The target is the protein NrdI from the Terrabacteria group: MKVVYASRTGNVESIVNRLGVADPIQIETGGEEVHEDYILFTYTDGYGDVPVEVDDFLAANAKNLKGVVVSGDTSYGEAFCGAGSVIAEQYGVPVLYKVENEGSDDDIAQIKKVIA

Our starting binder is a nanobody, numbered sequentially along its chain: QVQLQESGGGLVQAGGSLRLSCTTSGFTINGYYLSWFRQAPGEEREFVGAIIPVLDKTDYADSVEGRFTISRDNAKNTFYLQMNSLKTEDTAVYYCARSVEVFPWLRIRSDLYVWGQGTQVTVSS

Structure prediction before any mutation:
Amino acid sequence: MKVVYASRTGNVESIVNRLGVADPIQIETGGEEVHEDYILFTYTDGYGDVPVEVDDFLAANAKNLKGVVVSGDTSYGEAFCGAGSVIAEQYGVPVLYKVENEGSDDDIAQIKKVIA
Amino acid sequence: QVQLQESGGGLVQAGGSLRLSCTTSGFTINGYYLSWFRQAPGEEREFVGAIIPVLDKTDYADSVEGRFTISRDNAKNTFYLQMNSLKTEDTAVYYCARSVEVFPWLRIRSDLYVWGQGTQVTVSS
């Protein structure tokens, strides 16, 4: 399964690196393209928002999206990982995992089980 | 309006088989986490198994692995629980459910599930 990710502060990049997946695609501008089924790894922007570059990417790449893994900060309470819920509702895909920041080793093990 | 309805329950002899159906409306099953739970009298509702249709990935409780299989028919907006080699301990009300969230495979009761009404399965010795 192809991994596509966006990372602002390194949390999502740390998760993706620790998964050991081959050739992940990083969203930098939102103009990137993917032509195979993929799982999106994203951070939450501000108060539960989808990052702008992720929104732009998804507008052009929705066909092959299969699910989302989302990182966030539990201090936002109900808005924790809110970008995941927004994407899931908009594109009709599941939230596969919610993780705090870069996640624990147990989080990585659980994500591997879901995406394998 | 989101709805799930179980059917196919009944009385069956130990060692027998039964297939449950969960007919859904108000959503497309392919985009959700779909699960089966069961509840025996005086016990808490327990996880039986689940499917993530978009990934074609299944997960089962240890007590049913190898005996129960989850499948779906996207055209009918329906998913199934095939129960083989039934035991008296499998006697319970069986519920289907959906959630948009998967972690931690939602094996425990969660406020994020939308539930069906339940169907009784009784396994006699």

Every structure and binding outcome here is a computational prediction, with no experimental measurement behind it.

We begin with three substitutions in the binder's CDR2 loop, I52L, V54I and L55V, a variant predicted to be strongly affinity-lowering. In the starting design, our reference, I52 and L55 rest against target L96, and V54 against target K66 and P94. The variant cannot be placed reliably on the target. All three side chains remain hydrophobic, which suggests that shape matters here. We keep the reference.

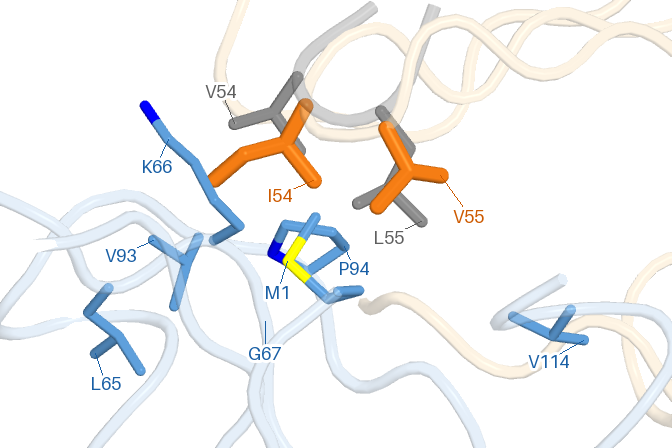
Binder substitutions L55V and V54I are overlaid on the earlier pose near target K66, P94 and V114, with old side chains gray, new ones orange and target residues blue. In every panel, a dashed line is a polar contact in that particular model; a bond that most other predictions lack is treated as absent in the text.

With V54I in CDR2 and V100S in CDR3, predicted binding is better than that of the reference. The longer isoleucine keeps target K66 and P94 and also reaches V93. Serine, like valine before it, makes a backbone-to-backbone hydrogen bond with target V95. The extra packing may help, but we cannot separate the two substitutions. This design becomes the reference.

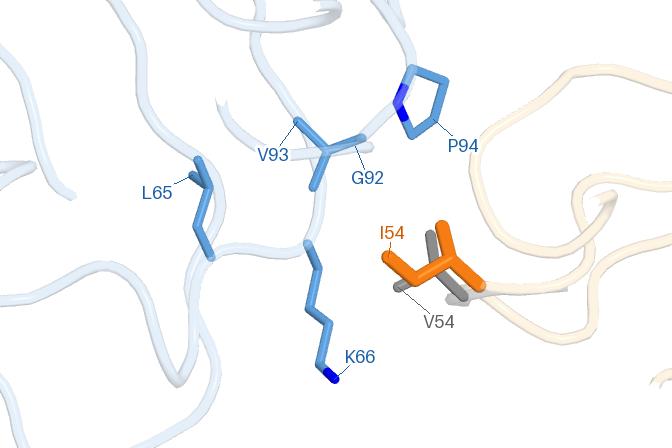
Binder V54I is shown with target K66, V93 and P94.

In the E101W variant, the modelled interaction is greatly weakened. This CDR3 glutamate lies against target V95 and K98, forming a salt bridge with the lysine. Tryptophan retains only the V95 contact, so both lost charge and added bulk may contribute.

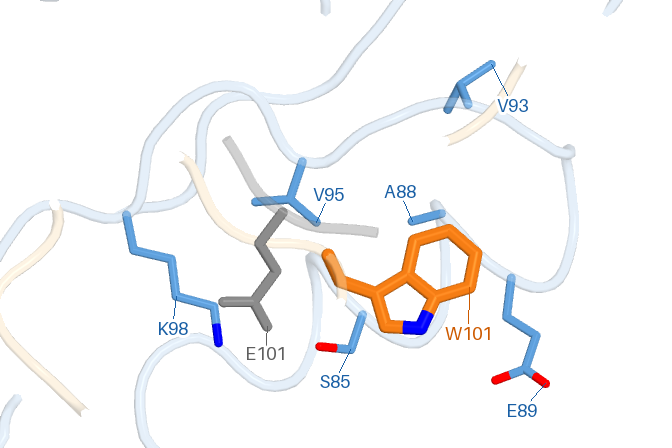
Binder E101W appears beside target V95 and K98.

The design carrying E101D and W105I, both in CDR3, is a weaker predicted binder than the reference. Aspartate preserves the contacts with target V95 and K98, salt bridge included, and neither residue at binder position 105 holds a lasting contact. However, binder V102 loses its packing against target L96. Perhaps the loop shifts, though either substitution could be responsible.

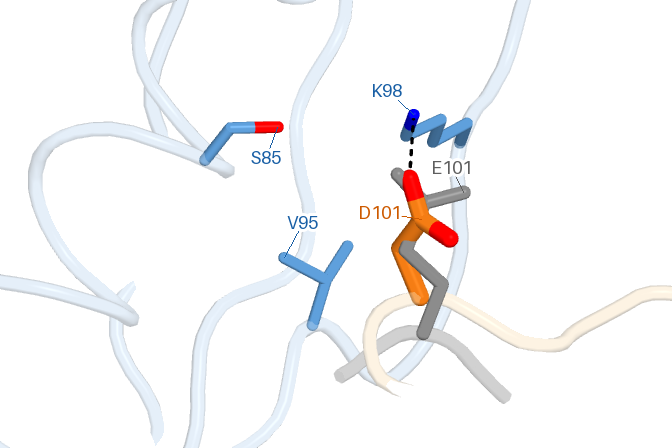
Binder E101D is drawn with target S85, V95 and K98.

The model suggests that E101V leaves affinity lower than before. Valine still sits against target V95 and K98, but it cannot form the salt bridge. Because this substitution comes alone, it gives us better grounds to think the binder's negative charge matters here.

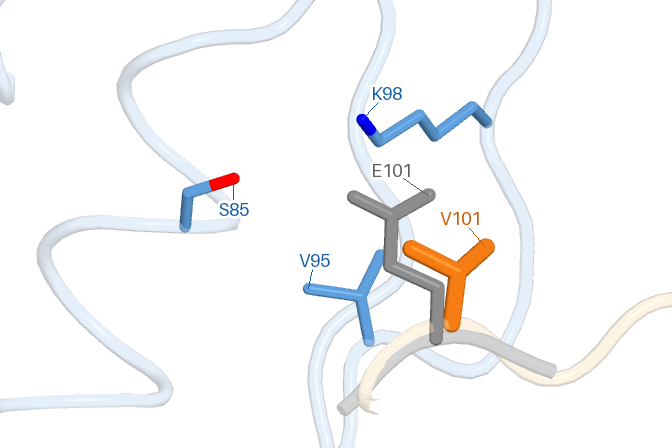
Here is binder E101V near target S85, V95 and K98.

So here's the deal with I52V plus W105R: we expect it to bind worse. Shortening binder residue 52 trades its packing against target L96 for a light brush with P94 and L96. Arginine at 105, like tryptophan, finds no consistent partner. Looser packing is a plausible cause, although the pair doesn't isolate it.

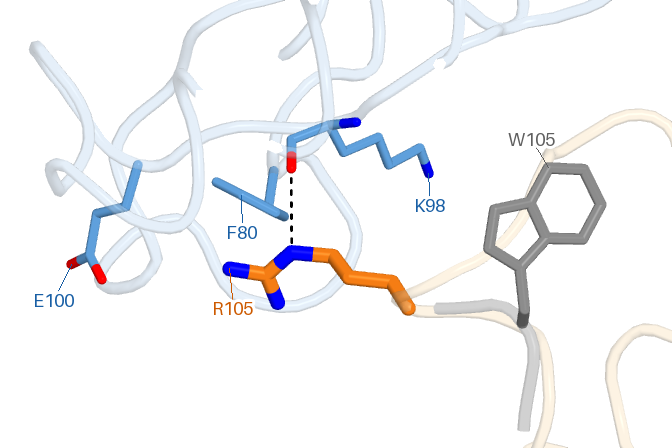
Binder W105R is shown near target F80, K98 and E100, with the old binder overlaid on the new pose.

Variant G31Y, in CDR1, is computed to be sharply affinity-lowering. The glycine just grazes the target loop at G92, V93 and P94, and with tyrosine no dependable binding arrangement emerges. There may be too little room for a ring so close to that loop.

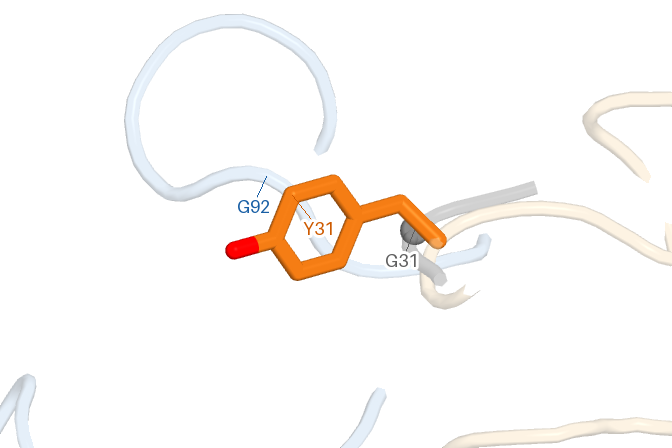
Binder G31Y appears next to target G92.

After T28N, F103I and L106E, modelled binding is better than that of the reference. Binder positions 28, in CDR1, and 103, in CDR3, have no persistent target contact in either design. At 106, leucine has none either, while glutamate lightly touches target Q110. These contacts don't explain the gain. We carry all three forward in the new reference.

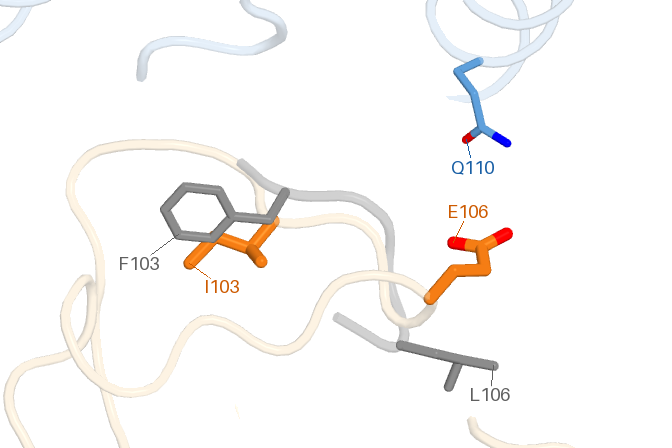
Binder F103I and L106E are drawn with target Q110.

In the design with L55W, D59R and E106L, the predicted interaction is much weakened. In the reference, binder L55 meets target L96, binder D59 in CDR2 forms a salt bridge with target K113, and binder E106 skims target Q110. The variant has no trustworthy placement. Tryptophan could crowd the interface and arginine could repel the lysine, but those are inferences.

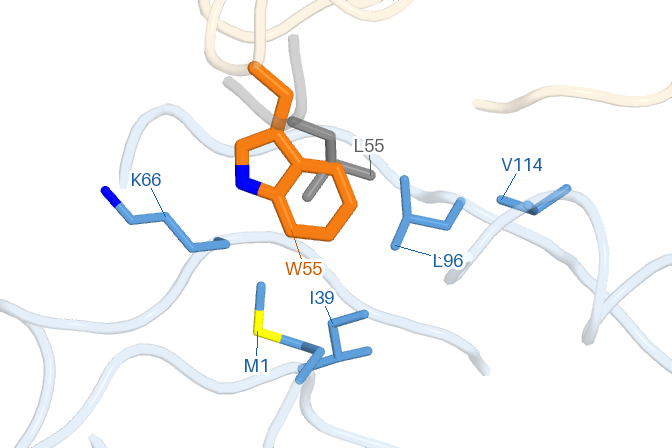
Binder L55W is shown among target K66, L96 and V114.

The G31S variant is expected to be a weaker binder than the reference. Where glycine only grazes the target loop, serine presses against target G92 and hydrogen-bonds to its backbone. So an added bond need not help. Taken with the tyrosine result, this hints that the position benefits from glycine's small size or backbone freedom.

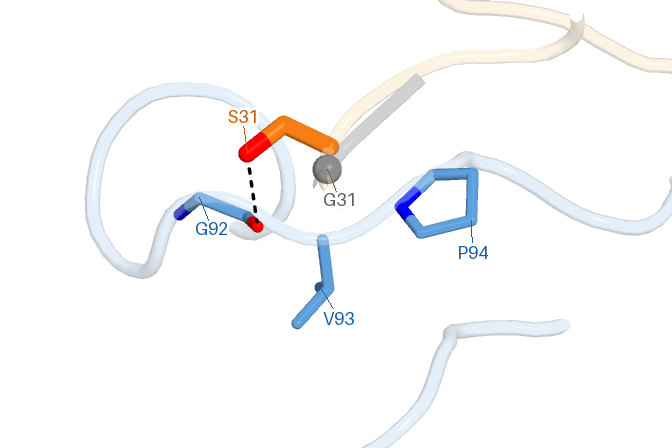
Binder G31S sits beside target G92, V93 and P94.

The model suggests that G31F, I52W and I54L together leave affinity far lower than before. In the reference, these positions lie at the target's G92 to P94 loop, at L96, and at K66 and P94, respectively. We get no reliable complex for the variant. Two new aromatic side chains may overfill the space, though no single substitution can be blamed.

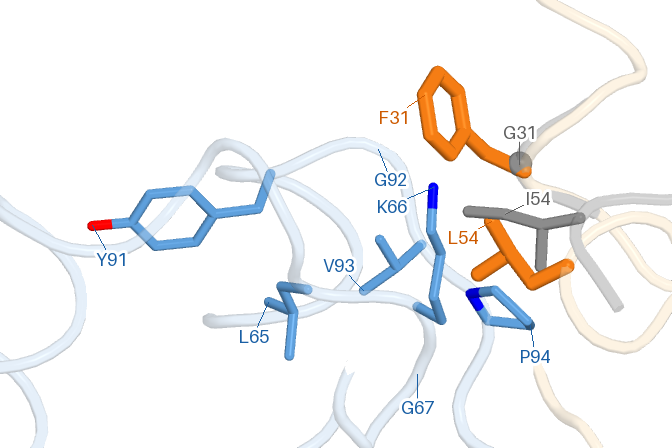
Binder I54L and G31F are overlaid on the earlier pose near target K66, G92, V93 and P94.

Now take W105P: it is predicted to bind better. Neither tryptophan nor proline keeps a stable target contact at this CDR3 position, so contacts offer no explanation. Proline restricts the backbone and might hold the loop in a useful shape. This design becomes the reference.

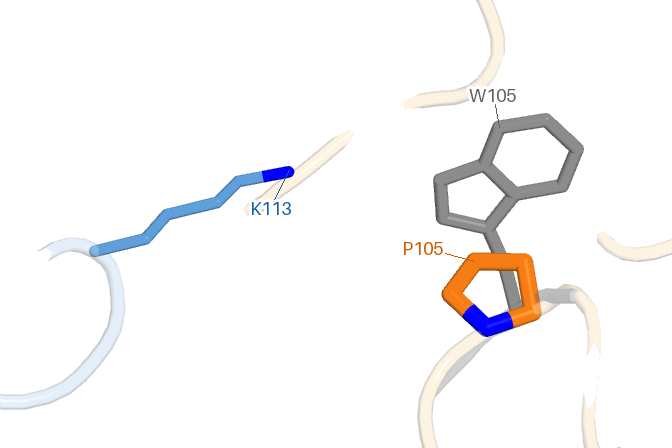
Binder W105P is shown with target K113.

The variant with I52Y and V102W is modelled as strongly affinity-lowering. Binder I52 now only brushes target P94, L96 and V114, while binder V102 lies against L96 and shares a backbone hydrogen bond with target V95. With both aromatics, the binder's placement becomes uncertain, possibly because the rings cannot fit around L96.

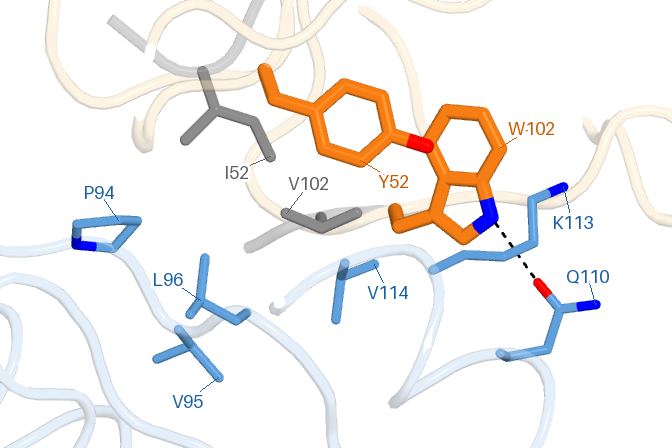
Binder V102W and I52Y appear near target P94, V95, L96 and V114.

After I52M alone, computed binding is far worse than that of the reference. Isoleucine's contacts with target P94, L96 and V114 are light, yet methionine yields no convincing bound structure. Hydrophobicity is apparently not enough, and the branched shape of isoleucine may support the fit of CDR2.

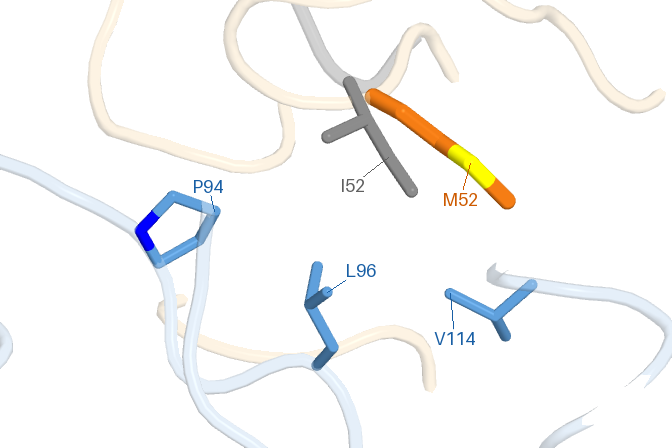
Binder I52M is overlaid on the earlier pose beside target P94, L96 and V114.

In the design with D59S and S100V, the predicted interaction is greatly weakened. Serine at binder position 59 gives up the salt bridge to target K113, while valine at 100 keeps the backbone bond to target V95. That points toward the lost charge, without ruling out a cost from valine.

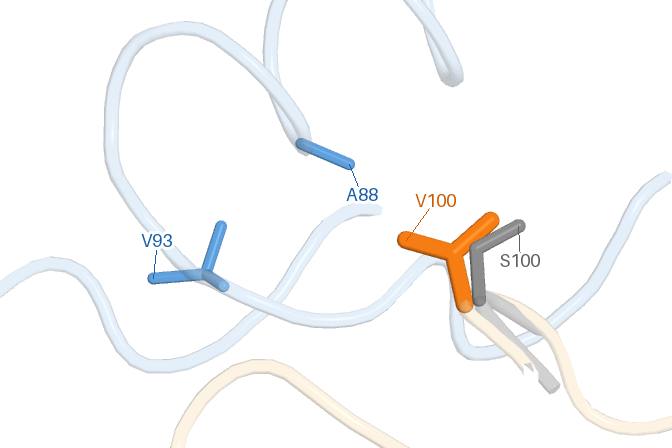
Binder S100V is drawn with target A88 and V93.

The design pairing D59Q with S100G is a much weaker predicted binder than the reference. Glutamine replaces the salt bridge with glancing contacts to target K113 and V114, and binder K57 loses its packing against V114. Glycine preserves the backbone bond to target V95. Again the missing charge is a likely cause, and again it is not isolated.

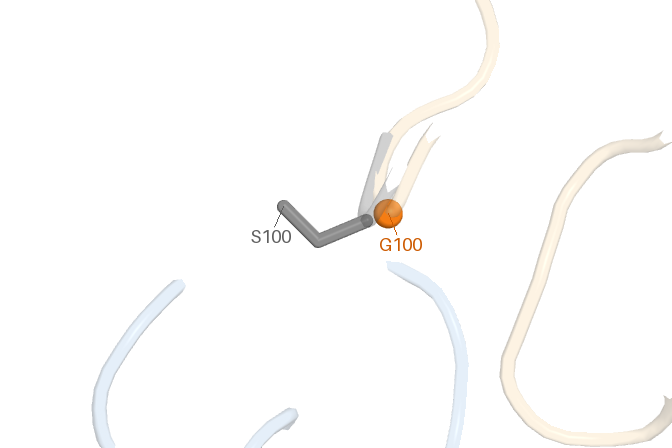
Binder S100G is shown with no target residue close enough to draw.

The model suggests that E101Y leaves affinity far lower than before. Tyrosine still lies against target V95 and K98, but the salt bridge is gone. Every neutral replacement tried at this binder position is disfavored, the aromatics more than valine, so bulk probably adds to the cost of losing the charge.

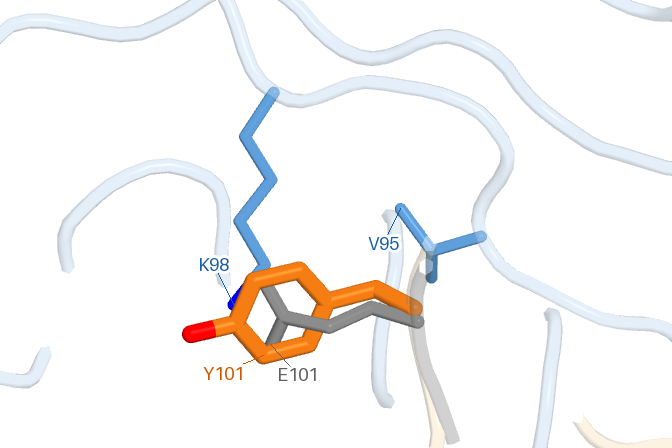
Binder E101Y appears beside target V95 and K98.

The best design overall carries T28N, V54I, V100S, F103I, W105P and L106E. It has a confidently modelled interface and is predicted to bind far better than the start: QVQLQESGGGLVQAGGSLRLSCTTSGFNINGYYLSWFRQAPGEEREFVGAIIPILDKTDYADSVEGRFTISRDNAKNTFYLQMNSLKTEDTAVYYCARSSEVIPPERIRSDLYVWGQGTQVTVSS

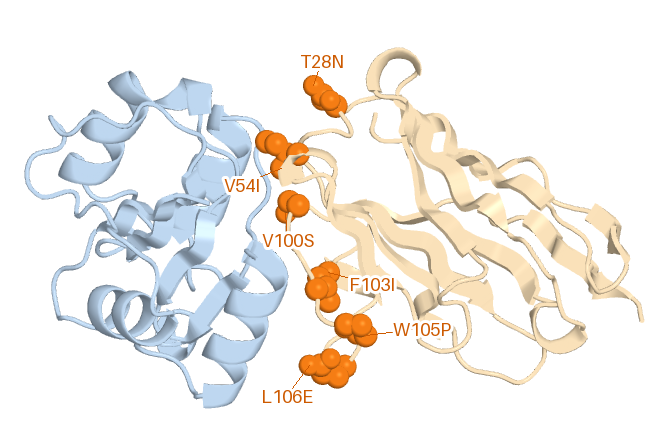
The whole final complex has the target in pale blue and the binder in pale orange, with side chains that differ from the start as orange spheres.

So what does NrdI want from a binder? The predictions favor closely fitted aliphatic side chains around target K66, V93, P94 and L96: isoleucine at binder positions 52 and 54, leucine at 55 and valine at 102. The backbones of binder S100 and V102 hold target V95 through hydrogen bonds.

Around that patch, they favor complementary charges. Binder E101 pairs with target K98, and binder D59 with target K113. Binder R107 forms a salt bridge with target D107 and a hydrogen bond with target Y97, while binder K57 bonds to the backbone of K113, though neither R107 nor K57 is varied here.

The predictions also favor glycine at binder position 31 and proline at 105. The case for binder E106 is less clear, since it arrives with other substitutions and ends up near the like charge of target D106. What they disfavor is removing the acid at 59 or 101, reshaping I52, or bringing aromatic bulk to 31, 52, 55, 101 or 102, although some of those warnings rest on combined substitutions.